# Tuning a minibinder against a Streptomyces protease inhibitor

The target is the transglutaminase-activating metalloprotease inhibitor from Streptomyces mobaraensis: SLYAPSALVLTVGQGDKAASAGVQRAVTLNCMPKPSGTHPDARGACDQLRAASGNFAEITKIKSGTACTKEWNPFVVTAEGVWEGQRVKYEHTFANPCEMKAGKGTVFEF

The starting design is a 93-residue minibinder: MILTLKDNNGKIVTVDFKNPLKLESRDVKLSEDTTIWIIAAGNNGLKLIFIEGDKAQSAQQVNDIKDLKVGDVFRFEAEDETVDLTVLSVKFN

Here is the predicted structure of the unmutated complex.
Amino acid sequence: SLYAPSALVLTVGQGDKAASAGVQRAVTLNCMPKPSGTHPDARGACDQLRAASGNFAEITKIKSGTACTKEWNPFVVTAEGVWEGQRVKYEHTFANPCEMKAGKGTVFEF
Amino acid sequence: MILTLKDNNGKIVTVDFKNPLKLESRDVKLSEDTTIWIIAAGNNGLKLIFIEGDKAQSAQQVNDIKDLKVGDVFRFEAEDETVDLTVLSVKFN
Repeated sequence: SLYAPSALVLTVGQGDKAASAGVQRAVTLNCMPKPSGTHPDARGACDQLRAASGNFAEITKIKSGTACTKEWNPFVVTAEGVWEGQRVKYEHTFANPCEMKAGKGTVFEF
Repeated sequence: MILTLKDNNGKIVTVDFKNPLKLESRDVKLSEDTTIWIIAAGNNGLKLIFIEGDKAQSAQQVNDIKDLKVGDVFRFEAEDETVDLTVLSVKFN
């Protein structure tokens, strides 16, 4: 039998929007039938996505009380592909590297 | 990169990914009801996603675009059929 694919391209770039930012890093991630791709921790990334039911906003959410500077030095992360057969186009902008460190999770750690 | 592919019905499609600093994708219609969605991660690889109707049925990937060679076949399986895409040419620049 066939499984609905979970197959993504993930990027990190410096800039406030994906349309204007240059891609600094990119990986492929496949979560079905098993974790694979160029992501350095494909299993961990797939586990995090599965725990969030594919909701990237839950992954990039920064916990209340995080102590970061107010510097505006934005980094943008993107996910494009499919999750359990459904198209995904996700973009999130972190205000600075401190916030990105707090919100990239395992999924955007590459 | 300019990638030319042929499906198992002889249809030839060409896609051009011009900016290696951006994520680019192309929807390539193979028939009225089928599409291959090709997503380029700059120099880091490709995802090829077979869509029938409004649902993705299978996916293939290339982890390093320099591994693409003329004659490579991407096989996509759906419930009732198999689609093969054969690489006819690859140009890097």

The site lies across the target's strands and adjoining loops. It offers small nonpolar residues (A7, V9, V82), polar ones (T28, T38) and the charged E80 and R87. All structures and binding effects here come from computation rather than experiment. Each round modifies the baseline, meaning the best design so far.

## 1. Adding glutamates

Problem: Binder L21, in a loop, shares a backbone hydrogen bond with target V23. On the binder's strands, W37 covers target E80, G81, V82 and R87, and Q57 grazes target Y3 and P5. What do L21→E, W37→E and Q57→E do together?

Solution: They are predicted to be harmless but no improvement, so the baseline stays. Binder E37 forms a salt bridge with target R87 but sits near the negative E80, effects that may cancel. The backbone bond to target V23 is lost.

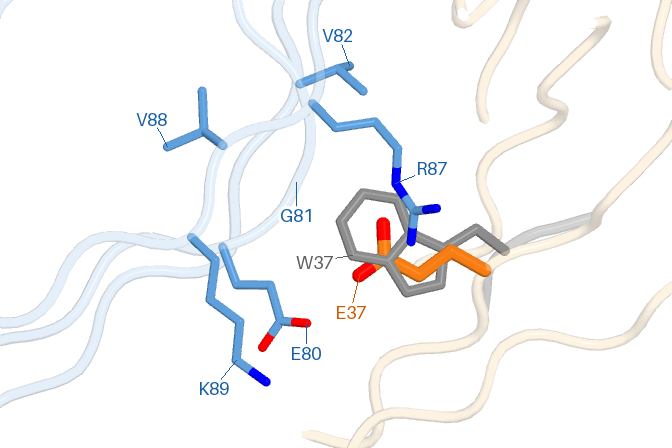
W37→E is shown with the old side chain gray, the new one orange, and target residues including E80 and R87 blue. In every panel, a dashed line is a polar contact in that particular model; some don't hold up in repeat predictions, and the text doesn't count them.

## 2. Strands 5 and 6

Problem: Binder K47, on strand 5, lies against target A7, L8, V9 and T28, while Q57, on strand 6, brushes target Y3 and P5. How do K47→N and Q57→Y fare?

Solution: The design is expected to be a far stronger binder and becomes the baseline. Binder N47 hydrogen-bonds to the backbone of target A7 and contacts V9, whereas Y57 only skims target P5. A short, neutral amide plausibly suits this largely nonpolar patch better than lysine, though neither replacement is tested alone.

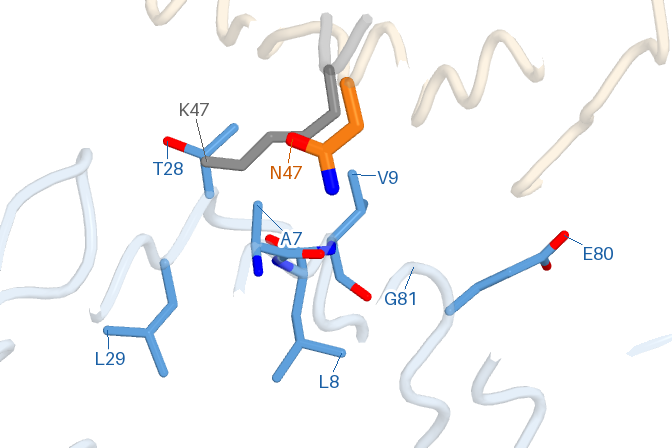
K47→N is shown beside target A7, L8, V9 and T28.

## 3. Positions 51, 59 and 61

Problem: Binder I51, on strand 5, rests on target R87. On strand 6, A59 grazes target P5 and A7, while Q61 hydrogen-bonds to the target's L29 backbone and touches its N30. What follows from I51→Y, A59→I and Q61→V?

Solution: The set is predicted to diminish binding greatly and is dropped. No reliable bound arrangement emerges, so crowding from the larger residues at 51 and 59, or loss of the glutamine's hydrogen bond, can only be guessed at.

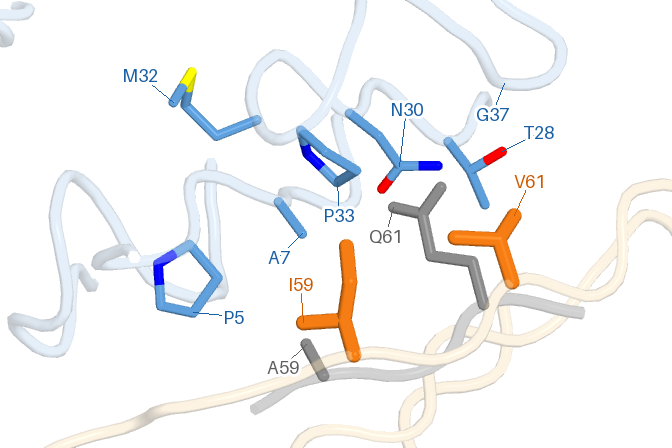
Q61→V and A59→I appear with target P5, A7, T28 and N30.

## 4. Methionine on strand 6

Problem: Binder Q61 hydrogen-bonds to the backbone of target L29 and leans on target N30. What does Q61→M do alone?

Solution: This design is predicted to bind more weakly, so glutamine stays. Methionine spreads over target A7, T28, L29 and N30, but its side chain cannot donate a hydrogen bond. In this baseline, the added packing apparently fails to repay that loss.

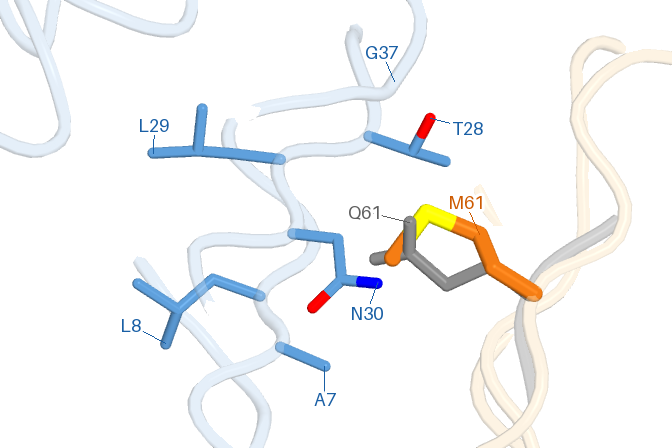
Q61→M is drawn with target A7, T28, L29 and N30.

## 5. Strand 3 and its loop

Problem: Binder L21 pairs its backbone with that of target V23, and L23, on strand 3, sits against target V9, T11 and E80. Do L21→S and L23→E change binding?

Solution: The pair is predicted to be harmful and is set aside. Both positions keep their contacts, but binder E23 now puts a negative charge beside target E80. Repulsion is a likely cause, although the serine may contribute.

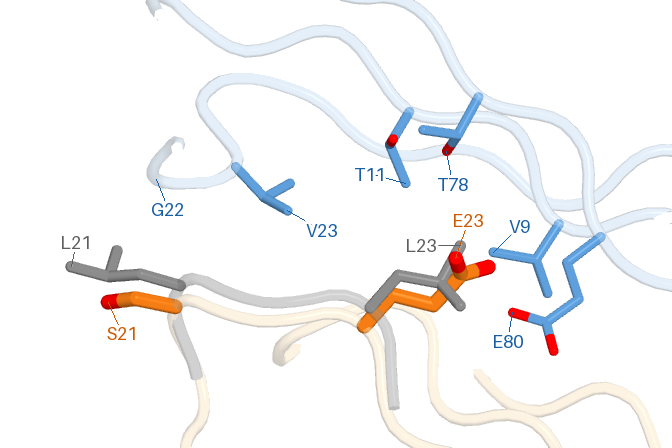
L23→E and L21→S appear with target V9, T11, V23 and E80.

## 6. Positions 47 and 58

Problem: Binder N47 hydrogen-bonds to the target's A7 backbone and touches its V9. On strand 6, S58 just reaches target P5. What comes of N47→Y and S58→K?

Solution: A much weaker binder is expected, and the baseline holds. The complex cannot be modelled with confidence. Tyrosine may be too bulky for the space asparagine occupies, but its effect cannot be separated from the lysine's.

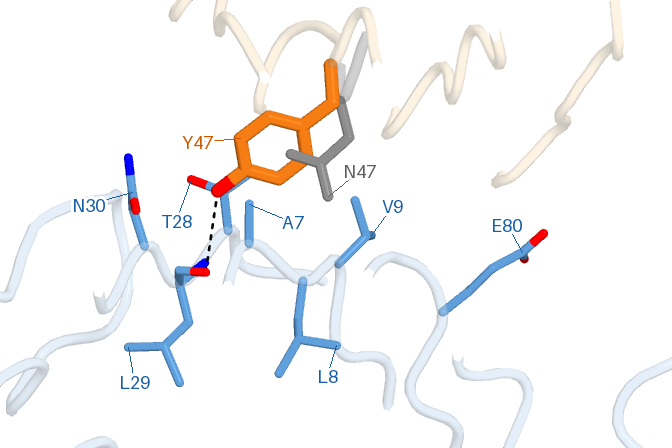
N47→Y is shown among target A7, L8, V9 and T28.

## 7. Lysine on strand 5

Problem: Binder I51 lays its nonpolar side chain against target R87. How does I51→K fare?

Solution: Predicted binding is essentially unchanged, and isoleucine stays. The lysine brings a positive charge near target R87, while binder N43 gains contact with target R25 and a hydrogen bond to the target's A26 backbone. Those gains may offset the repulsion, or water may screen it.

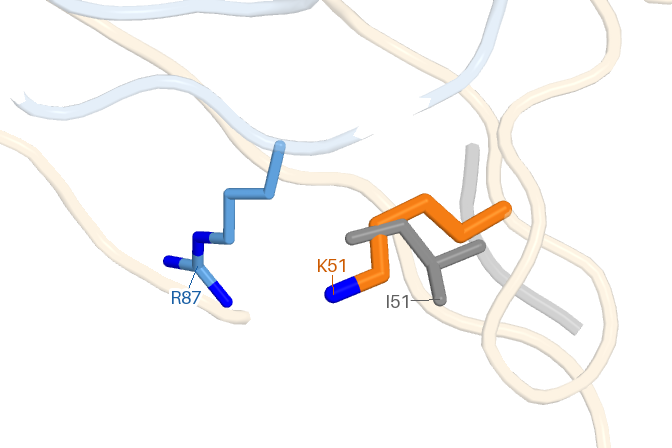
I51→K is drawn next to target R87.

## 8. Positions 22 and 37

Problem: The binder's loop residue K22 hydrogen-bonds to the backbone of target A19, and W37 spans target E80, G81 and R87. What happens with K22→F and W37→I?

Solution: Together they are predicted to diminish binding sharply, and neither is kept. Binder F22 touches target A19 and S20 without the hydrogen bond, and I37 reaches only target R87. Losing the lysine's bond, the tryptophan's broad surface, or both could be responsible.

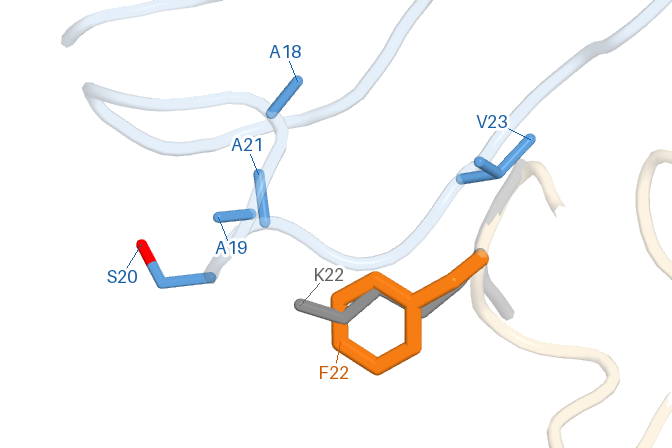
K22→F appears beside target A18, A19, S20, A21 and V23.

## 9. Positions 39, 46 and 63

Problem: Binder I39, on strand 4, contacts target V9 and E80, and L46, on strand 5, grazes target T28. The binder's loop residue N63 hydrogen-bonds to that threonine and rests on target G37 and T38. What do I39→R, L46→N and N63→W bring?

Solution: They are predicted to be very harmful and are discarded. Without a trustworthy model of the complex, the cause stays open. Arginine could place a charge against nonpolar target V9, and tryptophan could disrupt the bond to target T28.

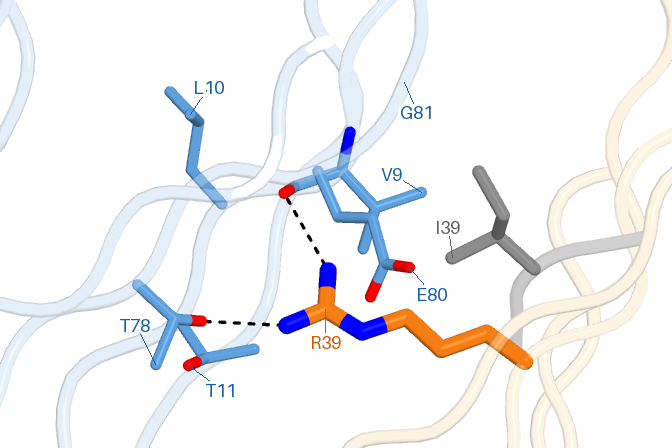
I39→R is shown with target V9, T11, T78 and E80.

## 10. Strands 3 and 6

Problem: Binder D27, on strand 3, forms a salt bridge with target R87, and Y57 skims target P5. How does the design respond to D27→Y and Y57→I?

Solution: It is predicted to bind about as tightly, so the baseline stands. Binder Y27 hydrogen-bonds to target R87, perhaps standing in for the salt bridge. Binder I57 makes only light contact, and its neighbour A56 loses a backbone bond to target G85.

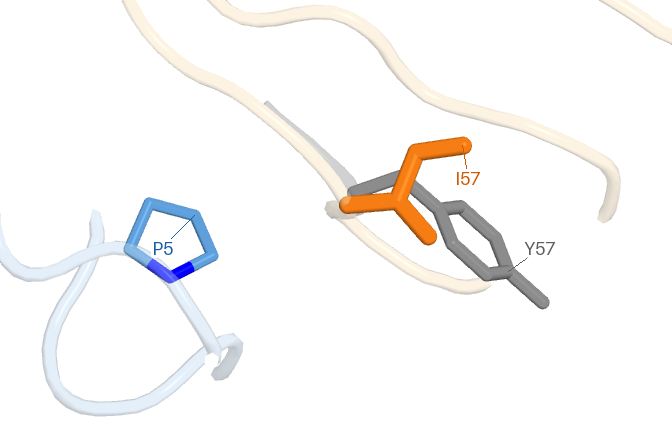
Y57→I is drawn near target P5.

## 11. Positions 44 and 57

Problem: Binder N44, on strand 5, lies against target A26, while Y57 lightly touches target P5. What is the effect of N44→D and Y57→Q?

Solution: This is expected to be a weaker binder, though with some doubt, and it is not adopted. Binder D44 hydrogen-bonds to target T38, while binder N63 loses its packing there and Q61 loses its packing against target N30. The new bond may come at the expense of existing contacts.

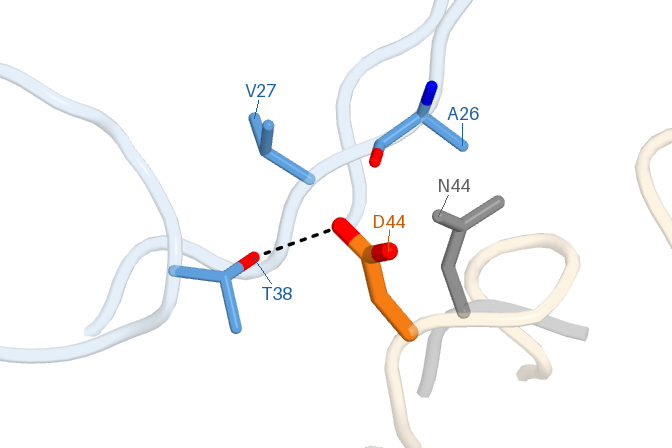
N44→D appears with target A26, V27 and T38.

## 12. A methyl group

Problem: Binder G45, on strand 5, has no side chain and scarcely reaches target T28. Does G45→A matter?

Solution: The replacement is predicted to boost binding and enters the baseline. Binder A45 now contacts target V9. Its methyl group probably fills a small nonpolar gap, and alanine may also steady the strand, being less flexible than glycine.

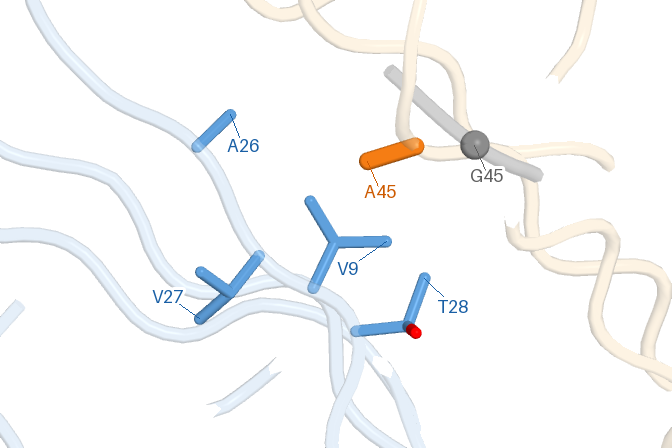
G45→A is shown beside target V9, A26, V27 and T28.

## 13. Serine and glutamate

Problem: Binder L46 grazes target T28, and Y57 brushes target Y3 and P5. Where do L46→S and Y57→E lead?

Solution: They are predicted to be harmless, without a gain, and are not carried forward. Binder E57 makes a backbone hydrogen bond with target S1, and N47 shifts its bond from target A7 to L8. Binder Q61, however, loses its bonds to the target's L8 and L29 backbone, so gains and losses may balance.

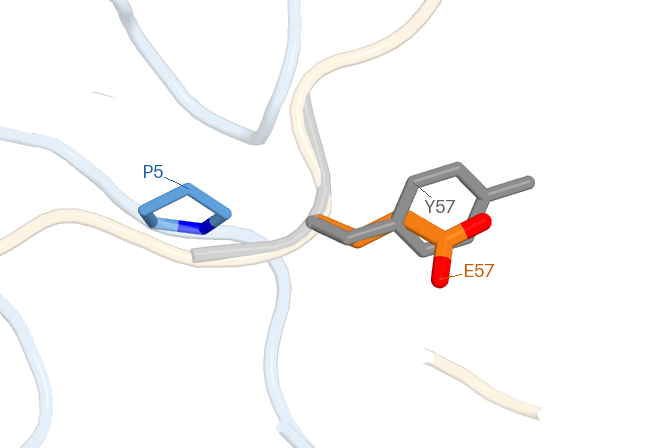
Y57→E is drawn with target P5.

## 14. Positions 40, 61 and 63

Problem: Binder A40, on strand 4, has no lasting target contact. Binder Q61 hydrogen-bonds to the backbone of target L8 and L29, while N63 bonds to target T28 and touches target G37 and T38. What do A40→L, Q61→M and N63→D do?

Solution: The design is predicted to bind slightly more tightly and becomes the baseline. Binder M61 lies across target A7, L8, T28 and N30, D63 keeps the bond to target T28, and L40 stays out of steady contact. Since methionine alone is predicted to be harmful in round 4, its companions or the intervening G45→A may make the difference. The contacts do not settle which.

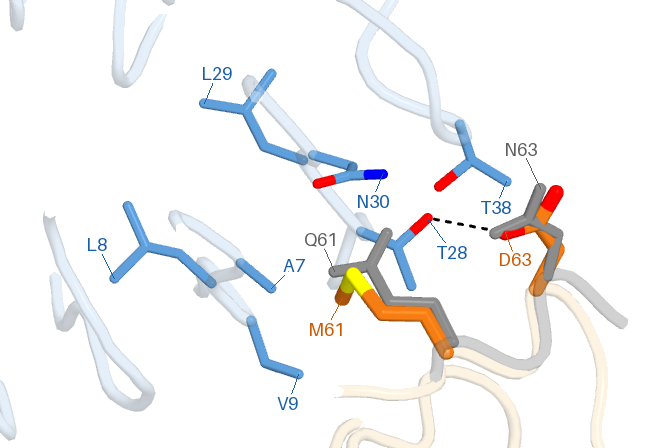
Q61→M and N63→D appear with target A7, L8, T28, N30 and T38.

## 15. Valine and glutamate

Problem: Binder N44 now only skims target A26, and Y57 brushes target Y3 and P5. How do N44→V and Y57→E fare?

Solution: The pair is predicted to be slightly helpful and joins the baseline. Binder V44 makes no persistent target contact, and E57 merely grazes target S1, Y3 and P5. These contacts do not explain the gain, though valine's preference for strands might contribute.

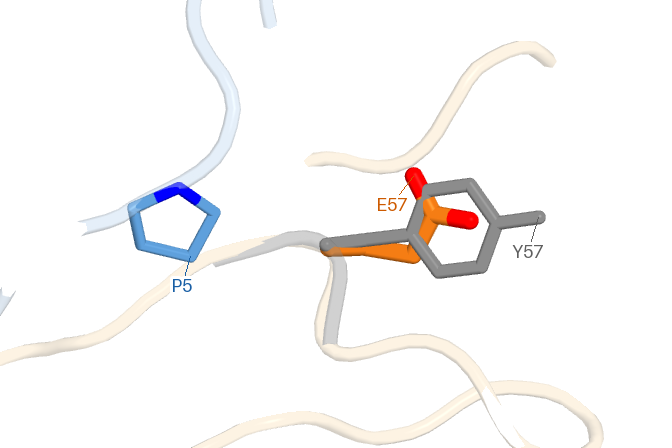
Y57→E is shown near target P5.

## 16. Glutamines on strand 6

Problem: Binder E57 lightly touches target S1, Y3 and P5, while M61 covers target A7, L8, T28, L29 and N30. What happens when E57→Q and M61→Q restore the starting residues?

Solution: Predicted binding hardly moves, and the baseline is retained. Binder Q61 regains its hydrogen bonds to the target's L8 and L29 backbone, while Q57 remains peripheral. In this setting, glutamine's bonding and methionine's packing may be worth about the same.

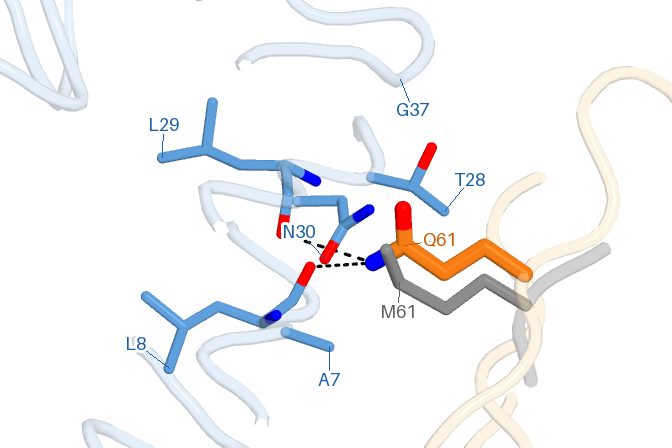
M61→Q is drawn with target L8, T28, L29 and N30.

## What this target wants from a binder

The best design comes from round 15 and is expected to be a far stronger binder than the start. It carries A40→L, N44→V, G45→A, K47→N, Q57→E, Q61→M and N63→D.

Its sequence is: MILTLKDNNGKIVTVDFKNPLKLESRDVKLSEDTTIWIILAGNVALNLIFIEGDKAESAQMVDDIKDLKVGDVFRFEAEDETVDLTVLSVKFN

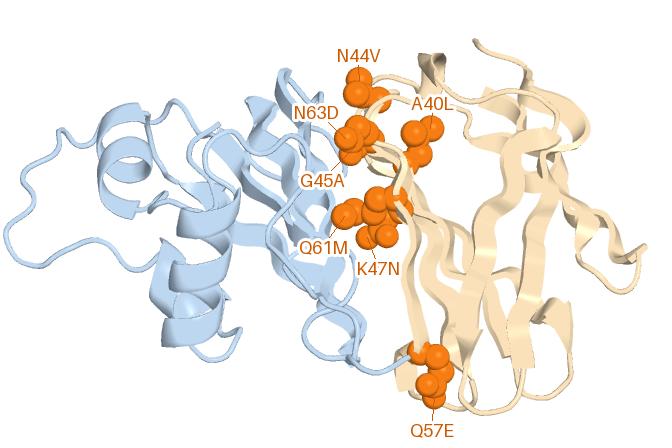
The whole final complex is shown with the target pale blue, the binder pale orange, and side chains that differ from the start as orange spheres.

Around target A7 and V9, the predictions favor compact, uncharged binder residues. Asparagine at 47 bonds to the target backbone and belongs to the pair with the largest gain, while alanine at 45 is the only replacement predicted to help on its own. Binder L23, I39, A41 and I49 supply further nonpolar surface.

Toward target R87, the favored design keeps a broad tryptophan at 37 and a salt-bridging aspartate at 27, although other residues that bond to that arginine appear tolerated. Binder L21, K22 and A56 hold the backbone of target loops at V23, A19 and G85. Near target T28, binder position 61 takes glutamine or methionine depending on context, and 63 suits a short hydrogen-bonding residue. Position 57 is peripheral and accepts varied side chains.

The predictions disfavor designs with an acid at binder 23, tyrosine at 47, arginine at 39 alongside tryptophan at 63, added bulk at 51 and 59 alongside valine at 61, or the joint loss of K22 and W37. Each of these warnings comes from combined replacements, so it applies most firmly to the combination tried.